The starting design is a helical minibinder of 69 residues, and modelling finds no reliable position for it on its target, a cerato-platanin from the Orbiliaceae. All structures and binding effects described here are computed rather than measured.

The target sequence is: MQLTSVLTLLVASVSASQLRWDTNYNDAASIPLVNIACSDHTNGFITKYHFPRTANTQQLRTKLQPGVHFAARDVTWAVDKNCGQCWLAKSTDGKRSAYFTTIDHADGTIVAGQEMFKALSAHGTTSEGVLTVYIYDQPRSKCWKS

The starting sequence is: MSEFLRWQRRRLPRARAVVRRNGGNPRAERLVRRAERLLDEAERRGVDSDSVRRSFFALLYAIYREARQ

The first candidate changes phenylalanine 4 to tryptophan and arginine 11 to histidine in the binder's helix 1, and phenylalanine 57 to tryptophan and tyrosine 61 to phenylalanine in helix 3. None of the original residues has an assignable target contact. This variant is predicted to bind more weakly than the starting design, which remains the current lead. Its placement is also uncertain, so contacts cannot explain the loss.

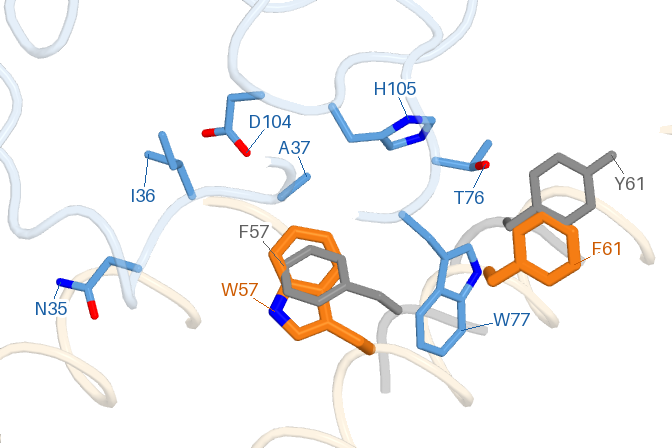
Phenylalanine 57 to tryptophan and tyrosine 61 to phenylalanine, with old side chains gray, new ones orange, and target residues including Trp77 and His105 blue. These views use one predicted model apiece and draw its polar contacts as dashes; only those that persist from model to model count as bonds in the text.

The second candidate changes arginine 10 to tyrosine, arginine 11 to histidine and valine 18 to methionine in helix 1, and tyrosine 64 to threonine in helix 3. It is predicted to bind less tightly than the current lead. Neither design has a dependable interface from which to infer a cause.

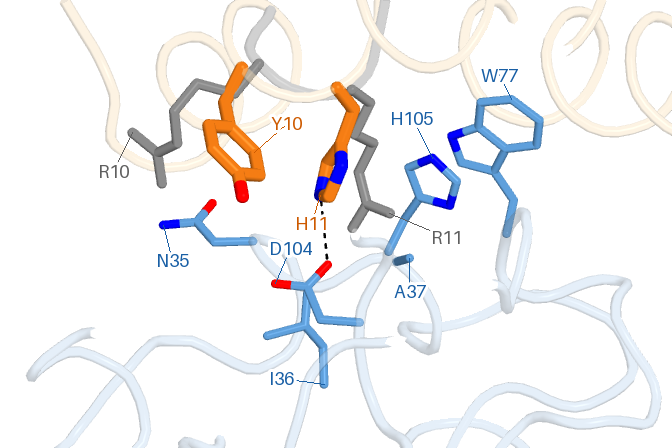
Arginine 11 to histidine and arginine 10 to tyrosine, the old binder overlaid on the new pose, with target Asn35, Asp104 and His105.

Next, arginine 11 to lysine and arginine 14 to asparagine in helix 1 join arginine 53 to histidine and tyrosine 61 to phenylalanine in helix 3. The prediction: a worse binder. Its position on the target is again unresolved, and no single mutation can be blamed.

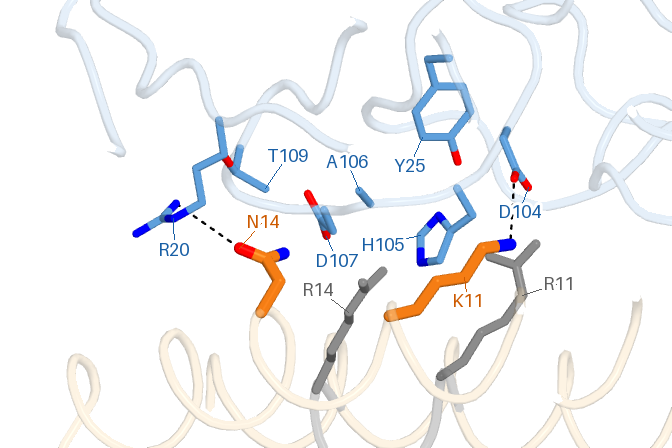
Arginine 11 to lysine and arginine 14 to asparagine, with target Arg20, Asp104 and Asp107.

Another candidate combines glutamate 3 to serine in helix 1 with aspartate 50 to glutamate, arginine 54 to histidine and tyrosine 61 to histidine in helix 3. With these mutations, the binder is expected to hold the target more firmly, and it becomes the current lead. A defined interface now appears. The binder's Glu50 lies against target His41 and hydrogen-bonds to it, His54 rests on target Trp77, His61 meets target Thr76 and His105, and Ser3 just grazes target Asn35. Glutamate's longer reach and the flat histidine rings plausibly suit these loop residues, although the individual contributions cannot be separated.

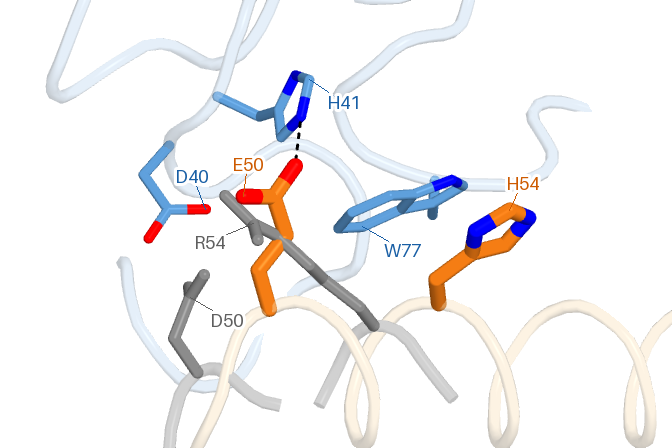
Aspartate 50 to glutamate and arginine 54 to histidine, with target Asp40, His41 and Trp77.

On this background, leucine 60 to histidine replaces a helix 3 side chain that leans on target His105. The resulting complex is predicted to be much looser than that of the current lead. The binder can no longer be placed reliably, which suggests that a rigid, polar ring substitutes poorly for leucine's nonpolar surface here.

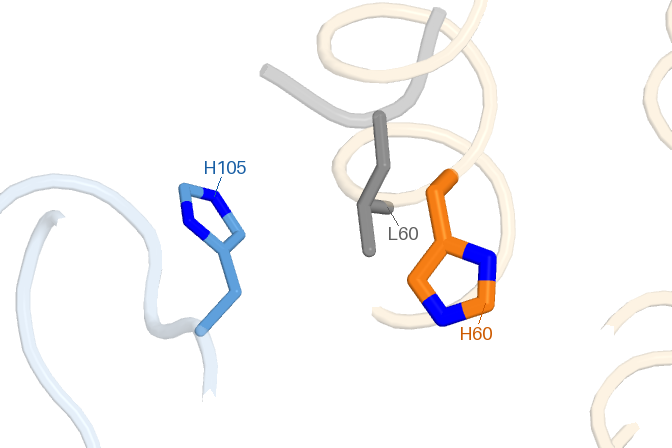
Leucine 60 to histidine, with target His105.

Arginine 53 to isoleucine alters a helix 3 residue that hydrogen-bonds to the backbone of target Val34 and lies against target Trp77, while sitting near the like charge of the target's own Arg53. The computed verdict is greatly reduced binding. No settled arrangement remains, so any relief of charge repulsion seems to be outweighed by losing arginine's reach and hydrogen bonding.

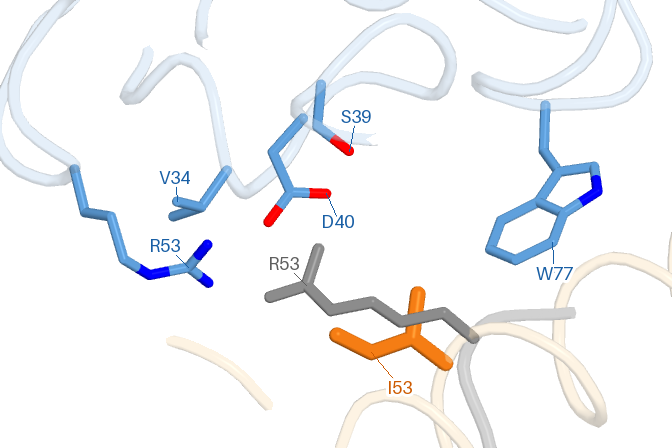
Arginine 53 to isoleucine, with target Val34, Asp40, Arg53 and Trp77.

Arginine 53 to valine puts a smaller branched residue in the same place, beside target Val34 and Trp77. This variant is expected to bind more weakly than the current lead, and its placement is uncertain. Like isoleucine, valine lacks a long chain with a polar tip, though the contacts do not explain why its penalty is milder.

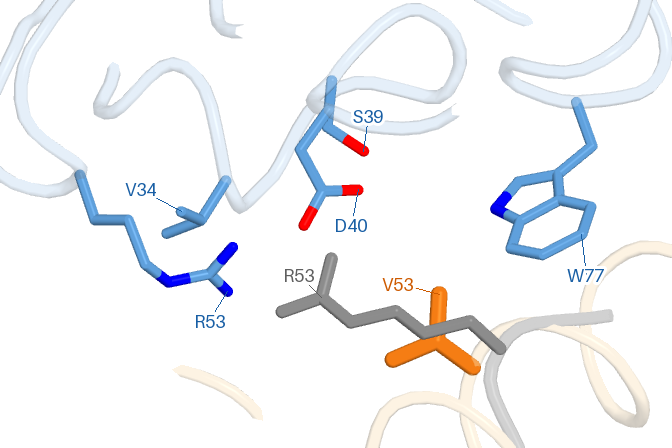
Arginine 53 to valine, with target Val34, Asp40, Arg53 and Trp77.

The next candidate changes glutamine 8 to leucine in helix 1, and arginine 53 to methionine, histidine 61 to threonine and arginine 68 to asparagine in helix 3. In the lead, Gln8, Arg53 and Arg68 hydrogen-bond to the target backbone at Asn35, Val34 and Asp107, respectively, and His61 touches target Thr76 and His105. The variant is predicted to bind far less tightly, with no dependable interface. Leucine and methionine side chains cannot donate hydrogen bonds, which may be part of the cause.

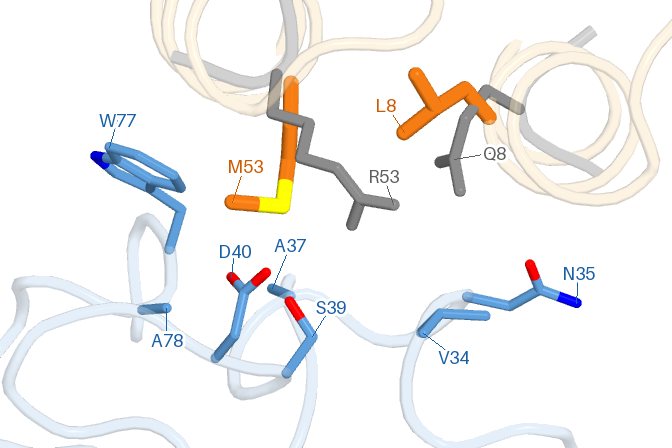
Arginine 53 to methionine and glutamine 8 to leucine, overlaid on the earlier pose, with target Val34, Asn35 and Trp77.

Tryptophan 7 to glutamine exchanges a helix 1 ring that covers target Asn24, Ile31 and Asn35. The prediction: a much worse binder. Its position becomes indeterminate, probably because a flexible amide cannot supply the broad nonpolar face that lay against this patch.

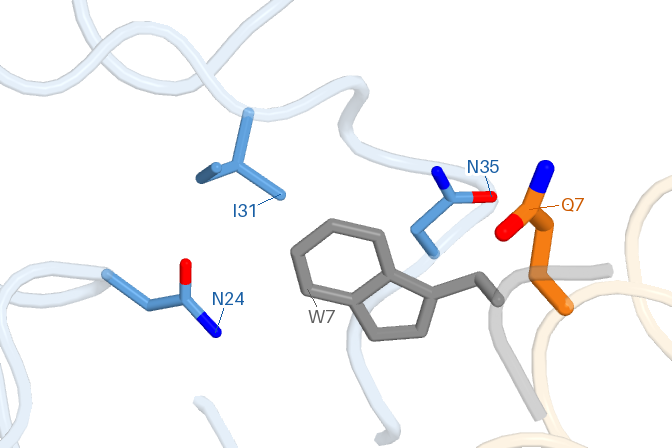
Tryptophan 7 to glutamine, with target Asn24, Ile31 and Asn35.

Tryptophan 7 to phenylalanine presents a smaller aromatic ring to the same patch. With this mutation, the binder is expected to grip the target more firmly, and Phe7 is carried forward. It touches target Asn24, Ile31 and Asn35 just as tryptophan did, so the contacts alone do not explain the gain. The compact ring may fit more easily while keeping the nonpolar face that glutamine lacks.

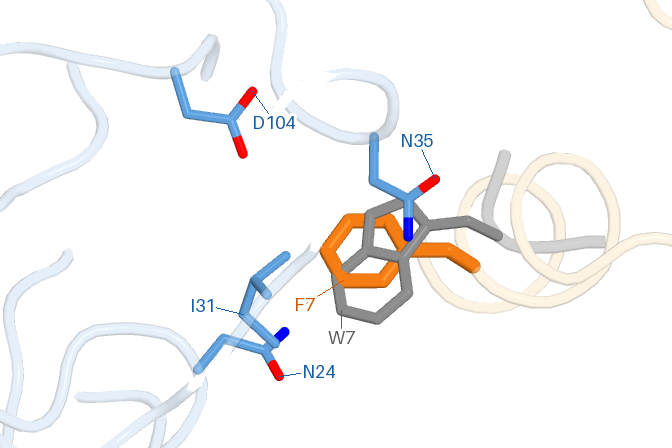
Tryptophan 7 to phenylalanine, with target Asn24, Ile31, Asn35 and Asp104.

Phenylalanine 7 to leucine and valine 18 to leucine in helix 1 are then combined with arginine 53 to glutamate and phenylalanine 57 to serine in helix 3. In the lead, Phe7 covers the patch just described, Val18 touches target Asp107, Arg53 lies against target Val34 and Trp77, and Phe57 rests on target Ile36, Ala37 and Trp77. The modelled complex is far looser, and its geometry is unresolved. Removing aromatic surface and reversing a charge could both contribute.

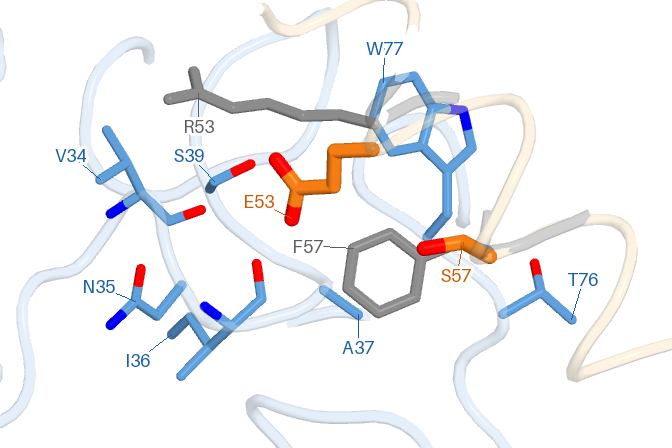
Phenylalanine 57 to serine and arginine 53 to glutamate, overlaid on the earlier pose, with target Ile36, Ala37 and Trp77.

A further candidate changes arginine 10 to asparagine, arginine 53 to isoleucine, histidine 54 to isoleucine and tyrosine 64 to asparagine. The binder's Arg10 has no consistent partner, whereas its Arg53 and His54 both meet target Trp77, and Tyr64 lies along target His105, Ala106 and Asp107. The modelled verdict is sharply reduced binding, without a trustworthy placement. Isoleucine 53 was already damaging alone in an earlier lead, so little can be inferred about the other mutations.

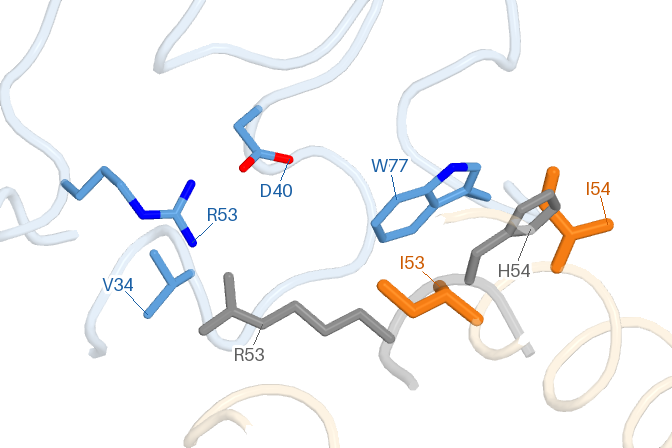
Arginine 53 to isoleucine and histidine 54 to isoleucine, with target Val34, Asp40 and Trp77.

Arginine 14 to glutamate reverses the charge of a helix 1 residue that forms a salt bridge with target Asp22. This variant is predicted to show weaker binding than the current lead. Glu14 pairs with target Arg20 instead, and the binder's Arg21 is no longer close to that positive residue, but the new carboxylate sits near target Asp22. This repulsion and the loss of the original bridge apparently outweigh the compensations.

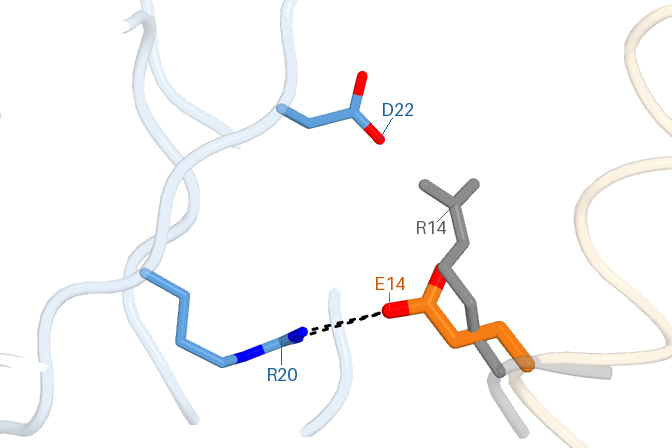
Arginine 14 to glutamate, with target Arg20 and Asp22.

Serine 3 to leucine enlarges a residue near the start of helix 1 that only brushes target Asn35. The variant is predicted to bind much less tightly than the current lead and has no well-defined position. A light contact evidently need not mean spare room: leucine may crowd Asn35, or offer nonpolar surface where a polar group fits better.

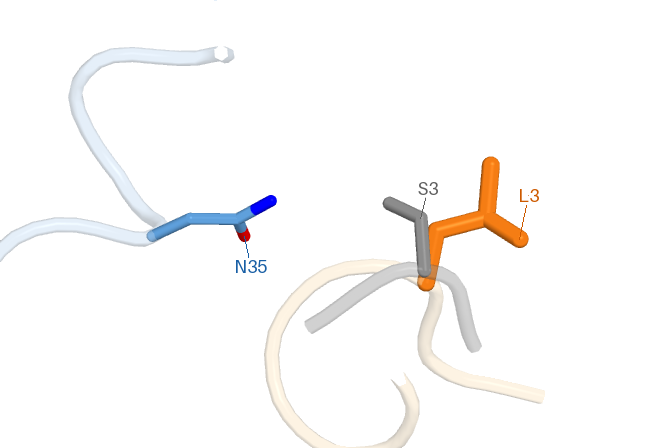
Serine 3 to leucine, overlaid on the earlier pose, with target Asn35.

Next come valine 18 to isoleucine, glutamate 50 to tyrosine, arginine 53 to alanine and leucine 60 to phenylalanine, all together. On the target, the original residues contact Asp107, His41, Val34 with Trp77, and His105, respectively. With these mutations, the binder is expected to hold on far less firmly, and no new contacts can be assigned. Added bulk and lost polar side chains are both possible causes.

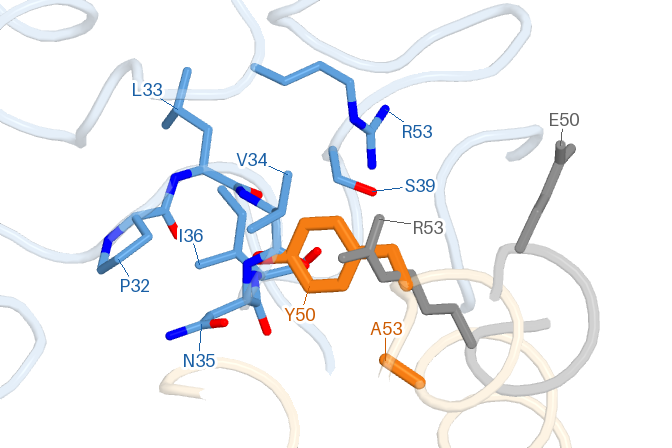
Glutamate 50 to tyrosine and arginine 53 to alanine, overlaid on the earlier pose, with target Val34, Ser39 and Arg53.

Arginine 53 to alanine alone trims the side chain lying against target Val34 and Trp77 to a methyl group. The prediction: a far worse binder, again with no clear seat on the target. Since alanine, valine and isoleucine all fall short, the likelier problem is the absence of arginine's long, charged side chain, rather than crowding by a branched one.

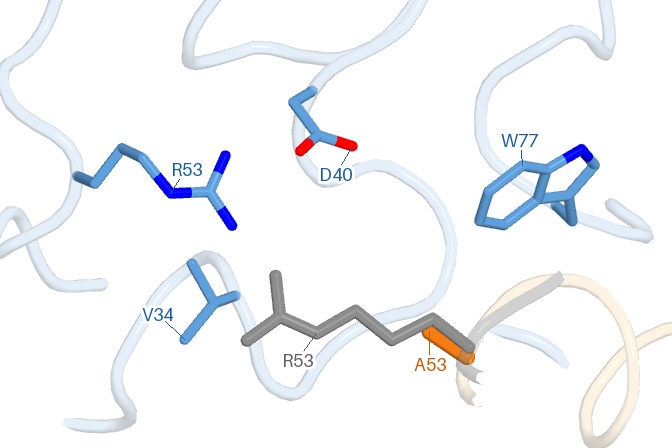
Arginine 53 to alanine, overlaid on the earlier pose, with target Val34, Asp40, Arg53 and Trp77.

Glutamine 8 to asparagine shortens a helix 1 side chain that hydrogen-bonds to the backbone of target Asn35. The complex is expected to be tighter, and this candidate becomes the current lead. Asn8 keeps that bond, while the binder's Ser3 and the backbone of its Phe4 gain hydrogen bonds to Asn35, and Phe57 reaches target His105. In exchange, the binder's Arg11 loses its bond to the Asn35 backbone, Val18 leaves target Asp107, and Arg53 leaves target Val34. The shorter amide may draw the start of helix 1 closer to Asn35, adjusting the wider interface.

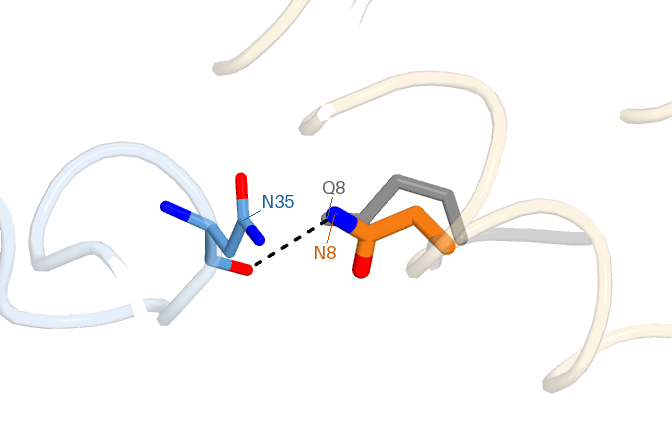
Glutamine 8 to asparagine, with target Asn35.

Histidine 61 to phenylalanine exchanges the helix 3 ring that rests on target Thr76 and His105. The computed verdict is reduced binding, so histidine stays. Phe61 touches the same residues, leaving the difference unexplained by contacts, although a smaller, polar ring may better suit these polar neighbours.

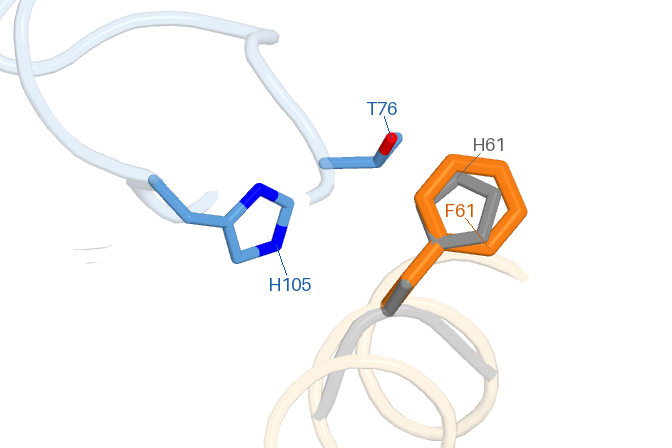
Histidine 61 to phenylalanine, with target Thr76 and His105.

The best design overall carries glutamate 3 to serine, tryptophan 7 to phenylalanine, glutamine 8 to asparagine, aspartate 50 to glutamate, arginine 54 to histidine and tyrosine 61 to histidine. It is predicted to bind far better than the starting design, through a confidently modelled interface.

Its sequence is: MSSFLRFNRRRLPRARAVVRRNGGNPRAERLVRRAERLLDEAERRGVDSESVRHSFFALLHAIYREARQ

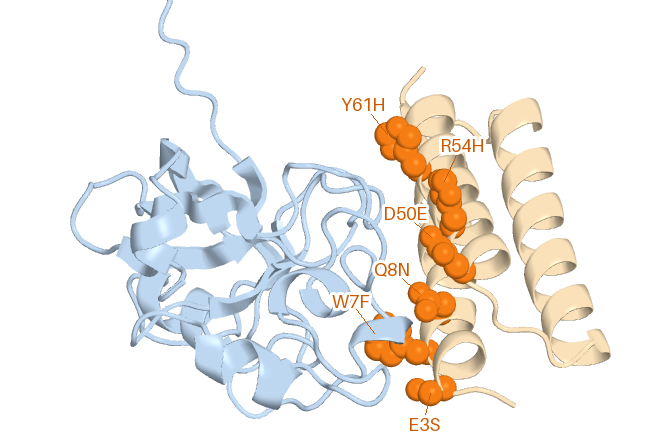
The whole final complex, with the target pale blue, the binder pale orange, and side chains that differ from the start as orange spheres.

The predictions favor a binder that lays helices 1 and 3 across a site made mostly of loops. On helix 1, they favor a small Ser3 and a short amide at Asn8, which join the Phe4 backbone in hydrogen-bonding to target Asn35, and a compact aromatic Phe7 over target Asn24, Ile31 and Asn35. Positive side chains meet the target's acids, Arg14 pairing with Asp22 and Arg11 with Asp104, although only position 14 is tested alone.

On helix 3, they favor a long, positive Arg53, which in the final model lies against target Trp77 and forms a salt bridge with target Asp40, along with an aliphatic Leu60 and a polar His61 ring against target His105. Glu50 at target His41, His54 on target Trp77, Phe57 over target Ile36, Ala37, Trp77 and His105, and Tyr64 along target His105 to Asp107 complete the interface, though their separate contributions remain untested. The changes to avoid, on these predictions, are nonpolar bulk at binder position 3, loss of the ring at 7, negative charge at 14, shorter nonpolar residues at 53, histidine at 60 and phenylalanine at 61.